The target is an isochorismatase-like domain-containing protein.

Target sequence: MLVIVDMQNQILDEENEAYVPDGAALVKRIAKRLEQARADGEYILHTRDIPIEVKGTPDEEADALQLIPELKPLENEKVVKKYYYSIPPDVLIDIKKNLFEPEEEKKIEITGVETNICVLSNTIEIQSAFPDADFTINKTLVAGKNHESQGLDILRDFNVQIIDGTKQTNDQ

Starting binder: SRRFRRRLRRAIEALLDILEEWKENGEATPREIARLAAVIRQLIYGYYFHKYLYGDGDDGDDEFEALVERYREVLER

Modelled complex:
Amino acid sequence: MLVIVDMQNQILDEENEAYVPDGAALVKRIAKRLEQARADGEYILHTRDIPIEVKGTPDEEADALQLIPELKPLENEKVVKKYYYSIPPDVLIDIKKNLFEPEEEKKIEITGVETNICVLSNTIEIQSAFPDADFTINKTLVAGKNHESQGLDILRDFNVQIIDGTKQTNDQ
Amino acid sequence: SRRFRRRLRRAIEALLDILEEWKENGEATPREIARLAAVIRQLIYGYYFHKYLYGDGDDGDDEFEALVERYREVLER
Repeated sequence: MLVIVDMQNQILDEENEAYVPDGAALVKRIAKRLEQARADGEYILHTRDIPIEVKGTPDEEADALQLIPELKPLENEKVVKKYYYSIPPDVLIDIKKNLFEPEEEKKIEITGVETNICVLSNTIEIQSAFPDADFTINKTLVAGKNHESQGLDILRDFNVQIIDGTKQTNDQ
Repeated sequence: SRRFRRRLRRAIEALLDILEEWKENGEATPREIARLAAVIRQLIYGYYFHKYLYGDGDDGDDEFEALVERYREVLER
């Protein structure tokens, strides 16, 4: 399964508090990985982070909160709204039951923003629901503002395989 | 399992260290502080949720409750 965390229009707007400086380049890198995931028939999960204050109002569907067009989900891909930074546990249980065969070996790759915020929290939360899955993060497919390396160090403690898609990080 | 809950305690502690540093040094905006605090709260809920689902003993719960108390104290500063 490929998980794409919070790749929403707001991260590309310099005037938005959610702005990610490397966001435009990140979109291109994730788009390539998404193309490969679709070709390989991987399950694809998208998340939208939505402020709880706008839940159930027209502002929930504001352009800033929509998924970036280059990463637009297909009809067979799952889109989950989240209001508290992580996917709700009941939604994760439904995904586990409905997307995977019971005996299927689970490989889960996490991408998106921000490395030490929603990427971190959602990776750990998904691992709680999928304790036997193999987790991977490609460093070039995640981004954030501050303390990204600390977020990755925590994820390594959770047995998440961190790789550098520009070169083999283990060759050092 | 016990290993997963131990990892959650370590993650909560590491994030509390960051949150405390951000509040003391002014390196983060109020919004960034609120977002990290929400992540820590989510992991705290994850700990209780994991215990509810798997019910595999009370090992490390005293350490966990100390982290919950520290979380409240850091937020009150």

Every structure and binding effect described here was predicted by computer, not measured.

The first mutant, E32L in the binder's second helix, made no appreciable difference to predicted binding. It traded a negative charge for a hydrophobic side chain, but neither design had a reliably modelled position on the target. The starting design remained the reference, the best so far and the base for the next edit.

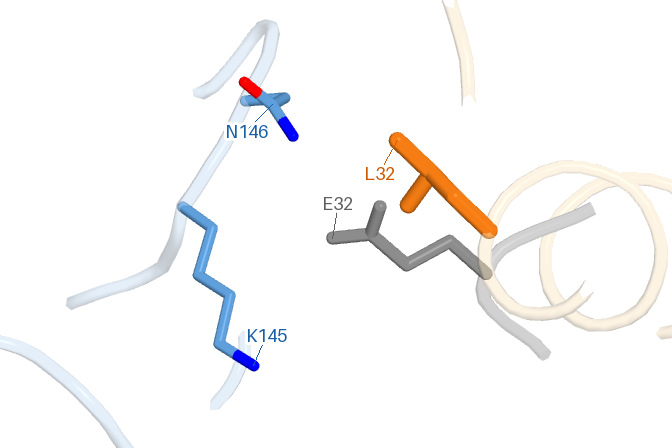
E32L near the target's Lys145 and Asn146, with the old side chain in gray, the new one in orange and target residues in blue. In every panel, a dashed line is a polar contact in that particular model; the text counts only contacts that most of the models share.

R10K, in the first helix, also left the prediction about level and was not kept. Lysine preserved the positive charge, and the binder's placement stayed uncertain.

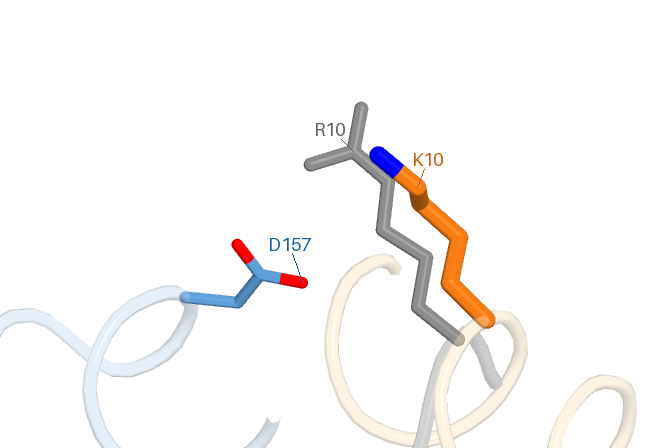
R10K with the target's Asp157.

L15F brought a predicted loss and was dropped. It put a bulkier, aromatic side chain in the first helix, but with neither design convincingly docked, no contact could explain the result.

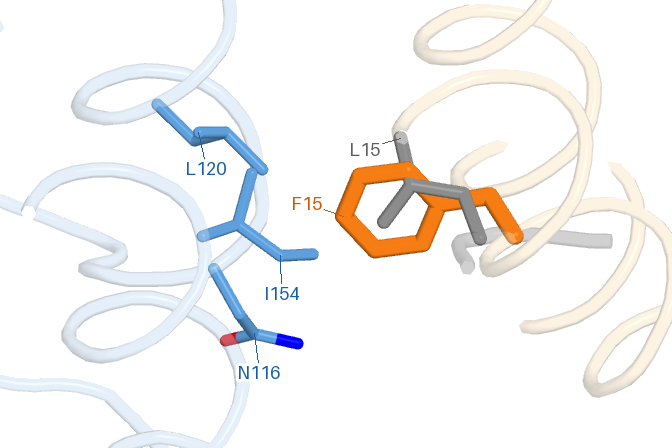
L15F with the target's Asn116, Leu120 and Ile154.

With L15I, predicted binding was essentially unchanged. Isoleucine matches leucine in size, which may be why it was tolerated where phenylalanine was not. The binding mode was still unresolved, and Leu15 stayed.

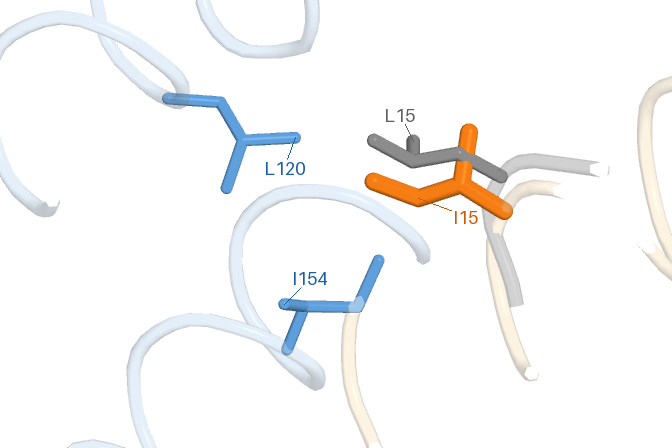
L15I with the target's Leu120 and Ile154.

A14R produced a predicted gain and became the reference. The alanine version had no dependable placement, whereas the long, positive arginine reached from the first helix to form a salt bridge with the target's Asp157. That charge pairing plausibly helped the binder settle.

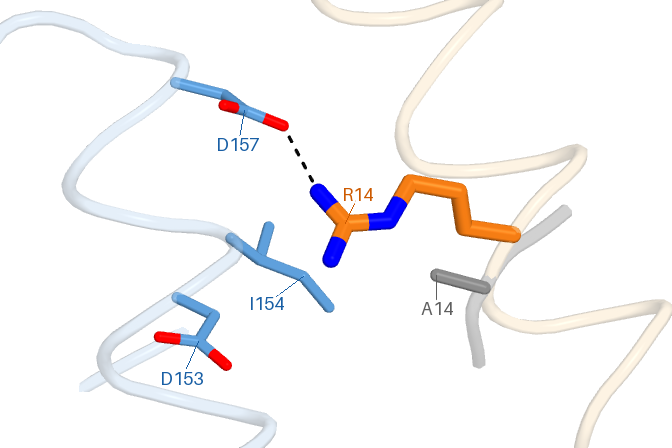
A14R with the target's Asp153, Ile154 and Asp157.

W22Y was a predicted gain and was carried forward. Both aromatic side chains, late in the first helix, lay against the target's His147, so the contact changes came elsewhere. The binder's Arg10 took over the Asp157 salt bridge from Arg14, Arg7 hydrogen-bonded to that aspartate's backbone, and Ile18 met His147. The binder's Val39 left the target's Leu120, while its Arg35 moved away from the like-charged Lys145. The smaller ring may have let the binder sit more comfortably.

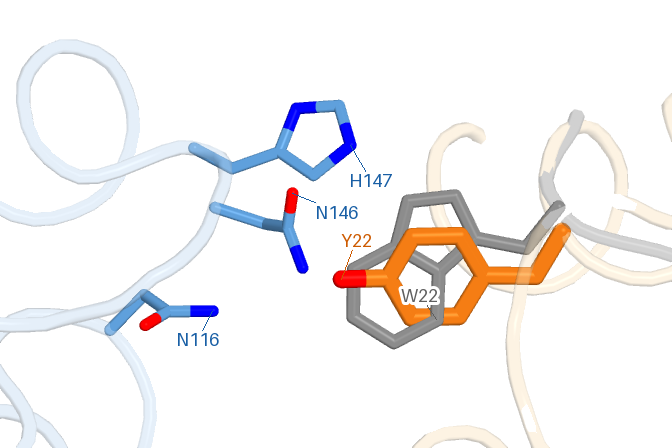
W22Y with the target's Asn116, Asn146 and His147, the old binder laid onto the new pose.

F4S caused a large predicted loss, so Phe4 was retained. Near the start of the first helix, its ring had rested on the target's Gln127, Ser128 and Phe158, while the small, polar serine held no lasting contact. Farther off, the binder's Phe49 left the target's Pro89, and its Arg31 lost both a hydrogen bond to the Glu17 backbone and an unfavorable approach to Lys145. The ring probably anchored this end of the helix.

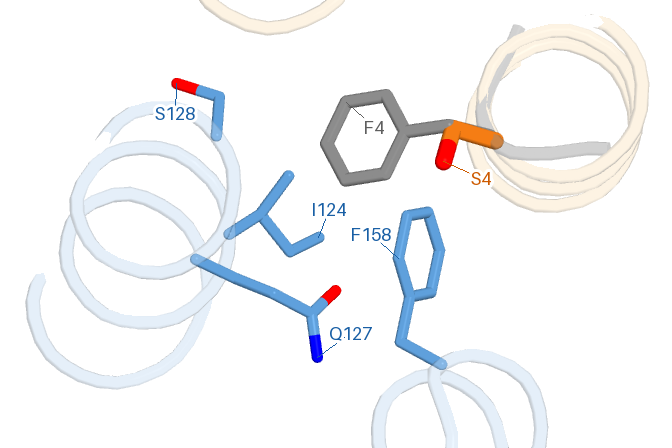
F4S with the target's Ile124, Gln127, Ser128 and Phe158.

For A11L, the predicted loss was large, and the edit was discarded. In the first helix, alanine had touched the target's Phe158, and leucine reached Ile154 as well. But the binder's Arg14 left Ile154 and displaced Arg10 at Asp157, Ile18 came off the target's His147, and Arg35 again neared Lys145. Leucine likely wedged the helix out of position in a space suited to a methyl group.

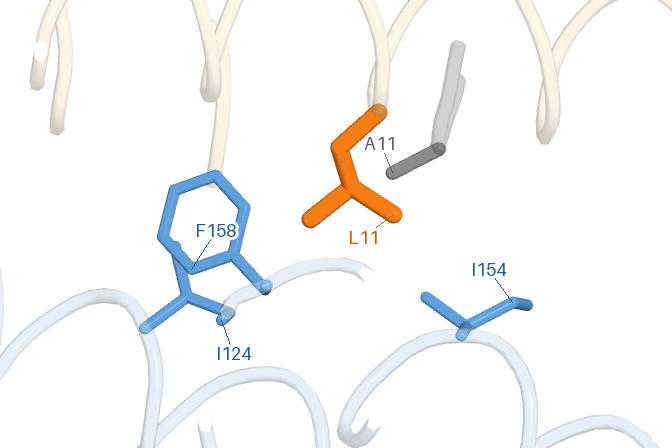
A11L with the target's Ile124, Ile154 and Phe158.

I18P led to a predicted loss and was set aside. Isoleucine had covered the target's His147 and Gln150, but proline only grazed Gln150. The binder's Tyr22 also lost His147, and its Glu32 lost a hydrogen bond to the target's Asn146. Proline cannot donate a backbone hydrogen bond, so it may have distorted the first helix as well as removing contact surface.

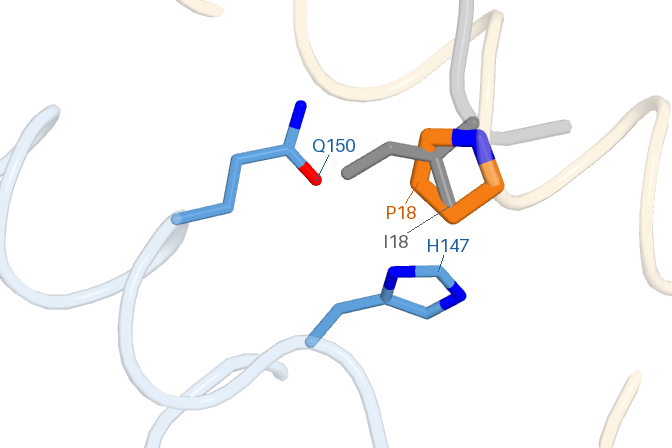
I18P with the target's His147 and Gln150.

A predicted loss followed L43F, which was not adopted. Leucine, in the second helix, had leaned on the target's Ile124, and phenylalanine added Leu120 and Ser121. As with A11L, the Asp157 salt bridge passed from the binder's Arg10 to Arg14. The ring touched more of the target, but perhaps only by nudging the binder out of a better fit.

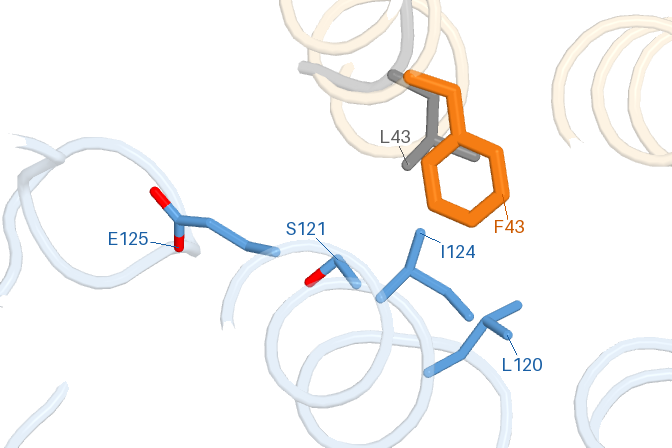
L43F with the target's Leu120, Ser121, Ile124 and Glu125.

E32I gave a large predicted loss, and Glu32 stayed. The glutamate had hydrogen-bonded to the target's Asn146, which isoleucine's side chain cannot do, and the binder no longer docked convincingly. E32L had been neutral, but in a design with no settled interface to lose. The polar contact may have mattered only once the binder was seated, and isoleucine's branching close to the backbone also suits helices less well.

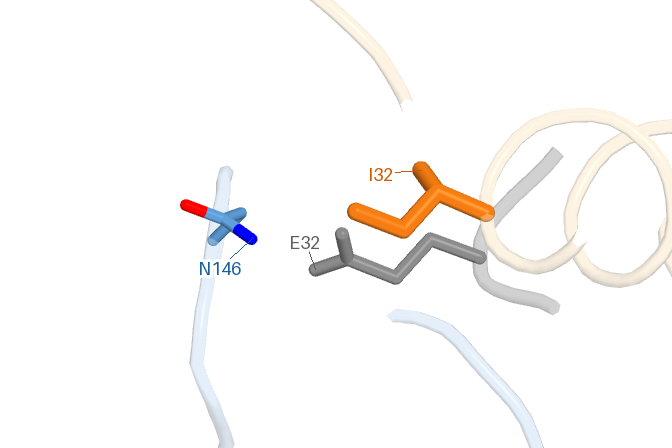
E32I with the target's Asn146.

A38G yielded a predicted gain, making it the new reference. Alanine in the second helix had pressed against the target's Tyr85, which glycine hardly brushed, and the binder's Arg35 gained a salt bridge to the target's Asp49. Glycine usually destabilizes a helix, but here removing a methyl group may have made room for that pairing.

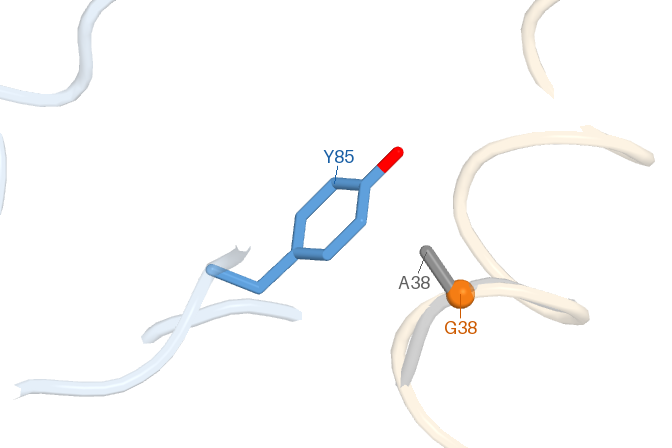
A38G with the target's Tyr85.

H50E came out about even in the prediction and was not kept. Histidine, late in the second helix, had only skimmed the target's Ser128, while glutamate hydrogen-bonded to it. Such a bond may be worth little where water can serve as an equally good partner.

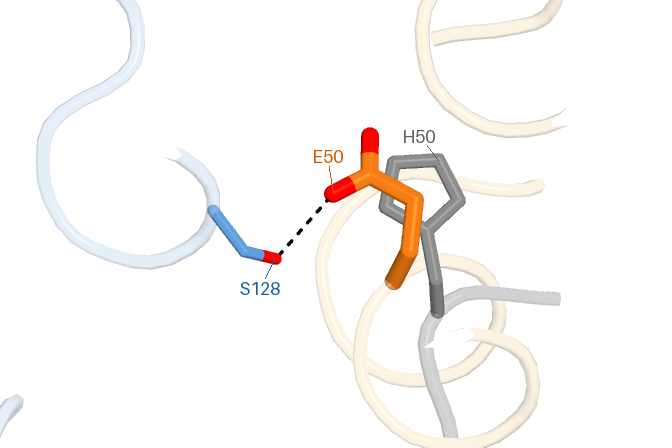
H50E with the target's Ser128.

G46L registered a predicted gain and entered the reference. Glycine had scarcely reached the target's Glu125, whereas leucine nestled against Ile124, Glu125 and Ser128. The binder's Glu21 also gained a hydrogen bond to the target's His147. Leucine probably filled an empty space, and it may have steadied the second helix too.

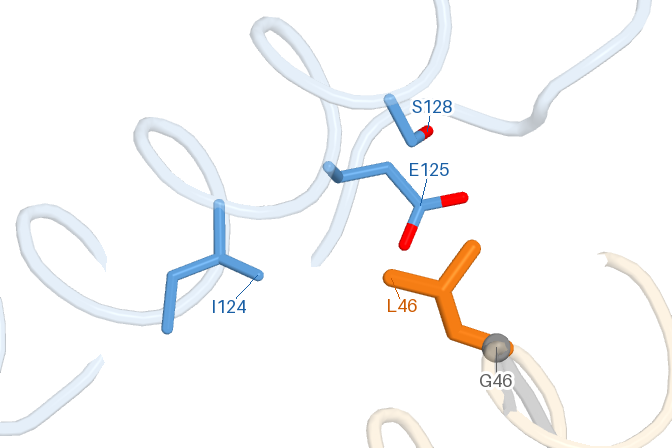
G46L with the target's Ile124, Glu125 and Ser128.

Predicted binding held roughly steady with F49L, so Phe49 remained. Both side chains reached from the second helix to the target's Pro89, suggesting that this contact did not need an aromatic ring.

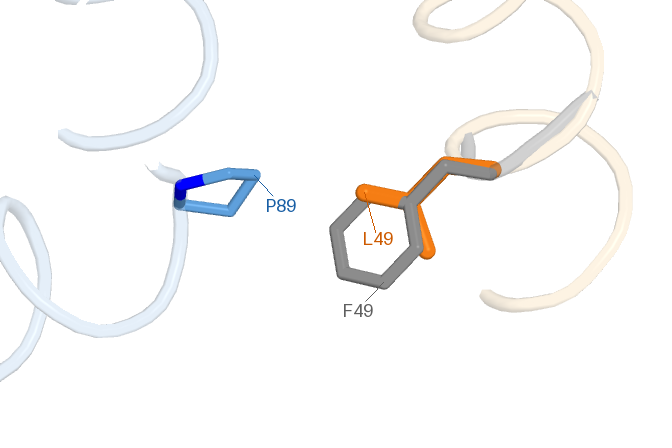
F49L with the target's Pro89.

L36M offered neither a clear predicted gain nor a loss, and was left out. Leucine in the second helix had made only glancing contact with the target's Ile117. The more flexible methionine brushed Asn116 too, apparently too lightly to matter.

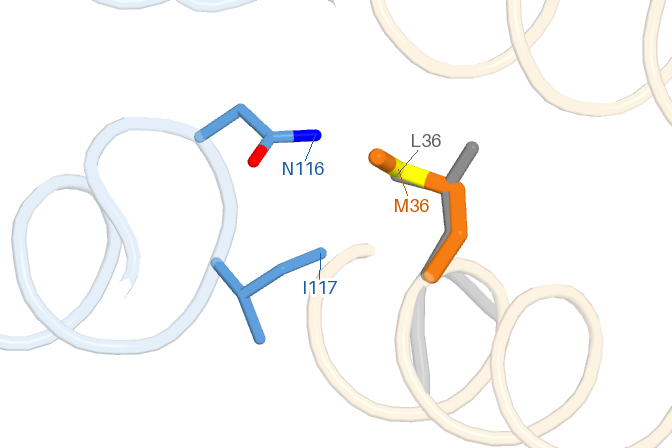
L36M with the target's Asn116 and Ile117.

The best design overall combined A14R, W22Y, A38G and G46L. It showed a large predicted gain over the start and had a confidently modelled interface.

Final binder: SRRFRRRLRRAIERLLDILEEYKENGEATPREIARLAGVIRQLIYLYYFHKYLYGDGDDGDDEFEALVERYREVLER

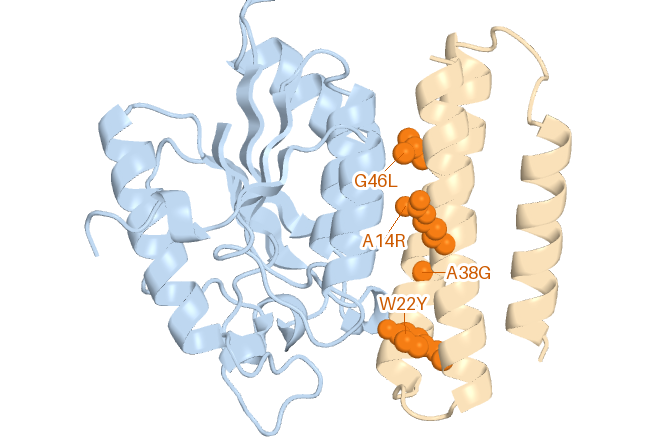
The final complex, with the target in pale blue, the binder in pale orange and the side chains that differ from the start as orange spheres.

For this target, the predictions favor two helices with closely fitted nonpolar side chains. On the binder's first helix, that means a large ring at position 4 and a small residue at 11, both against the target's Phe158, with Leu15 on Leu120 and Ile154. The binder's Ile18 and Tyr22 cover the target's His147. On the second helix, the predictions favor leucines at 43 and 46 against the target's Ile124, glycine at 38 facing Tyr85, and either phenylalanine or leucine at 49 against Pro89.

Polar contacts complete the modelled interface. The binder's Arg7 and Arg10 engage the target's Asp157, its Arg35 pairs with Asp49, and its Glu21 and Glu32 hydrogen-bond to His147 and Asn146, respectively. Arginine is also favored at 14, though it ended up lying on the target's Ile154 without its original salt bridge.

The predictions argue against shrinking the binder's Phe4, adding bulk at 11, 15 or 43, placing proline at 18, or stripping the polar group from 32 once the binder is seated. A larger side chain helped at 46, where there seemed to be room, but touching more of the target was no guarantee of a predicted gain.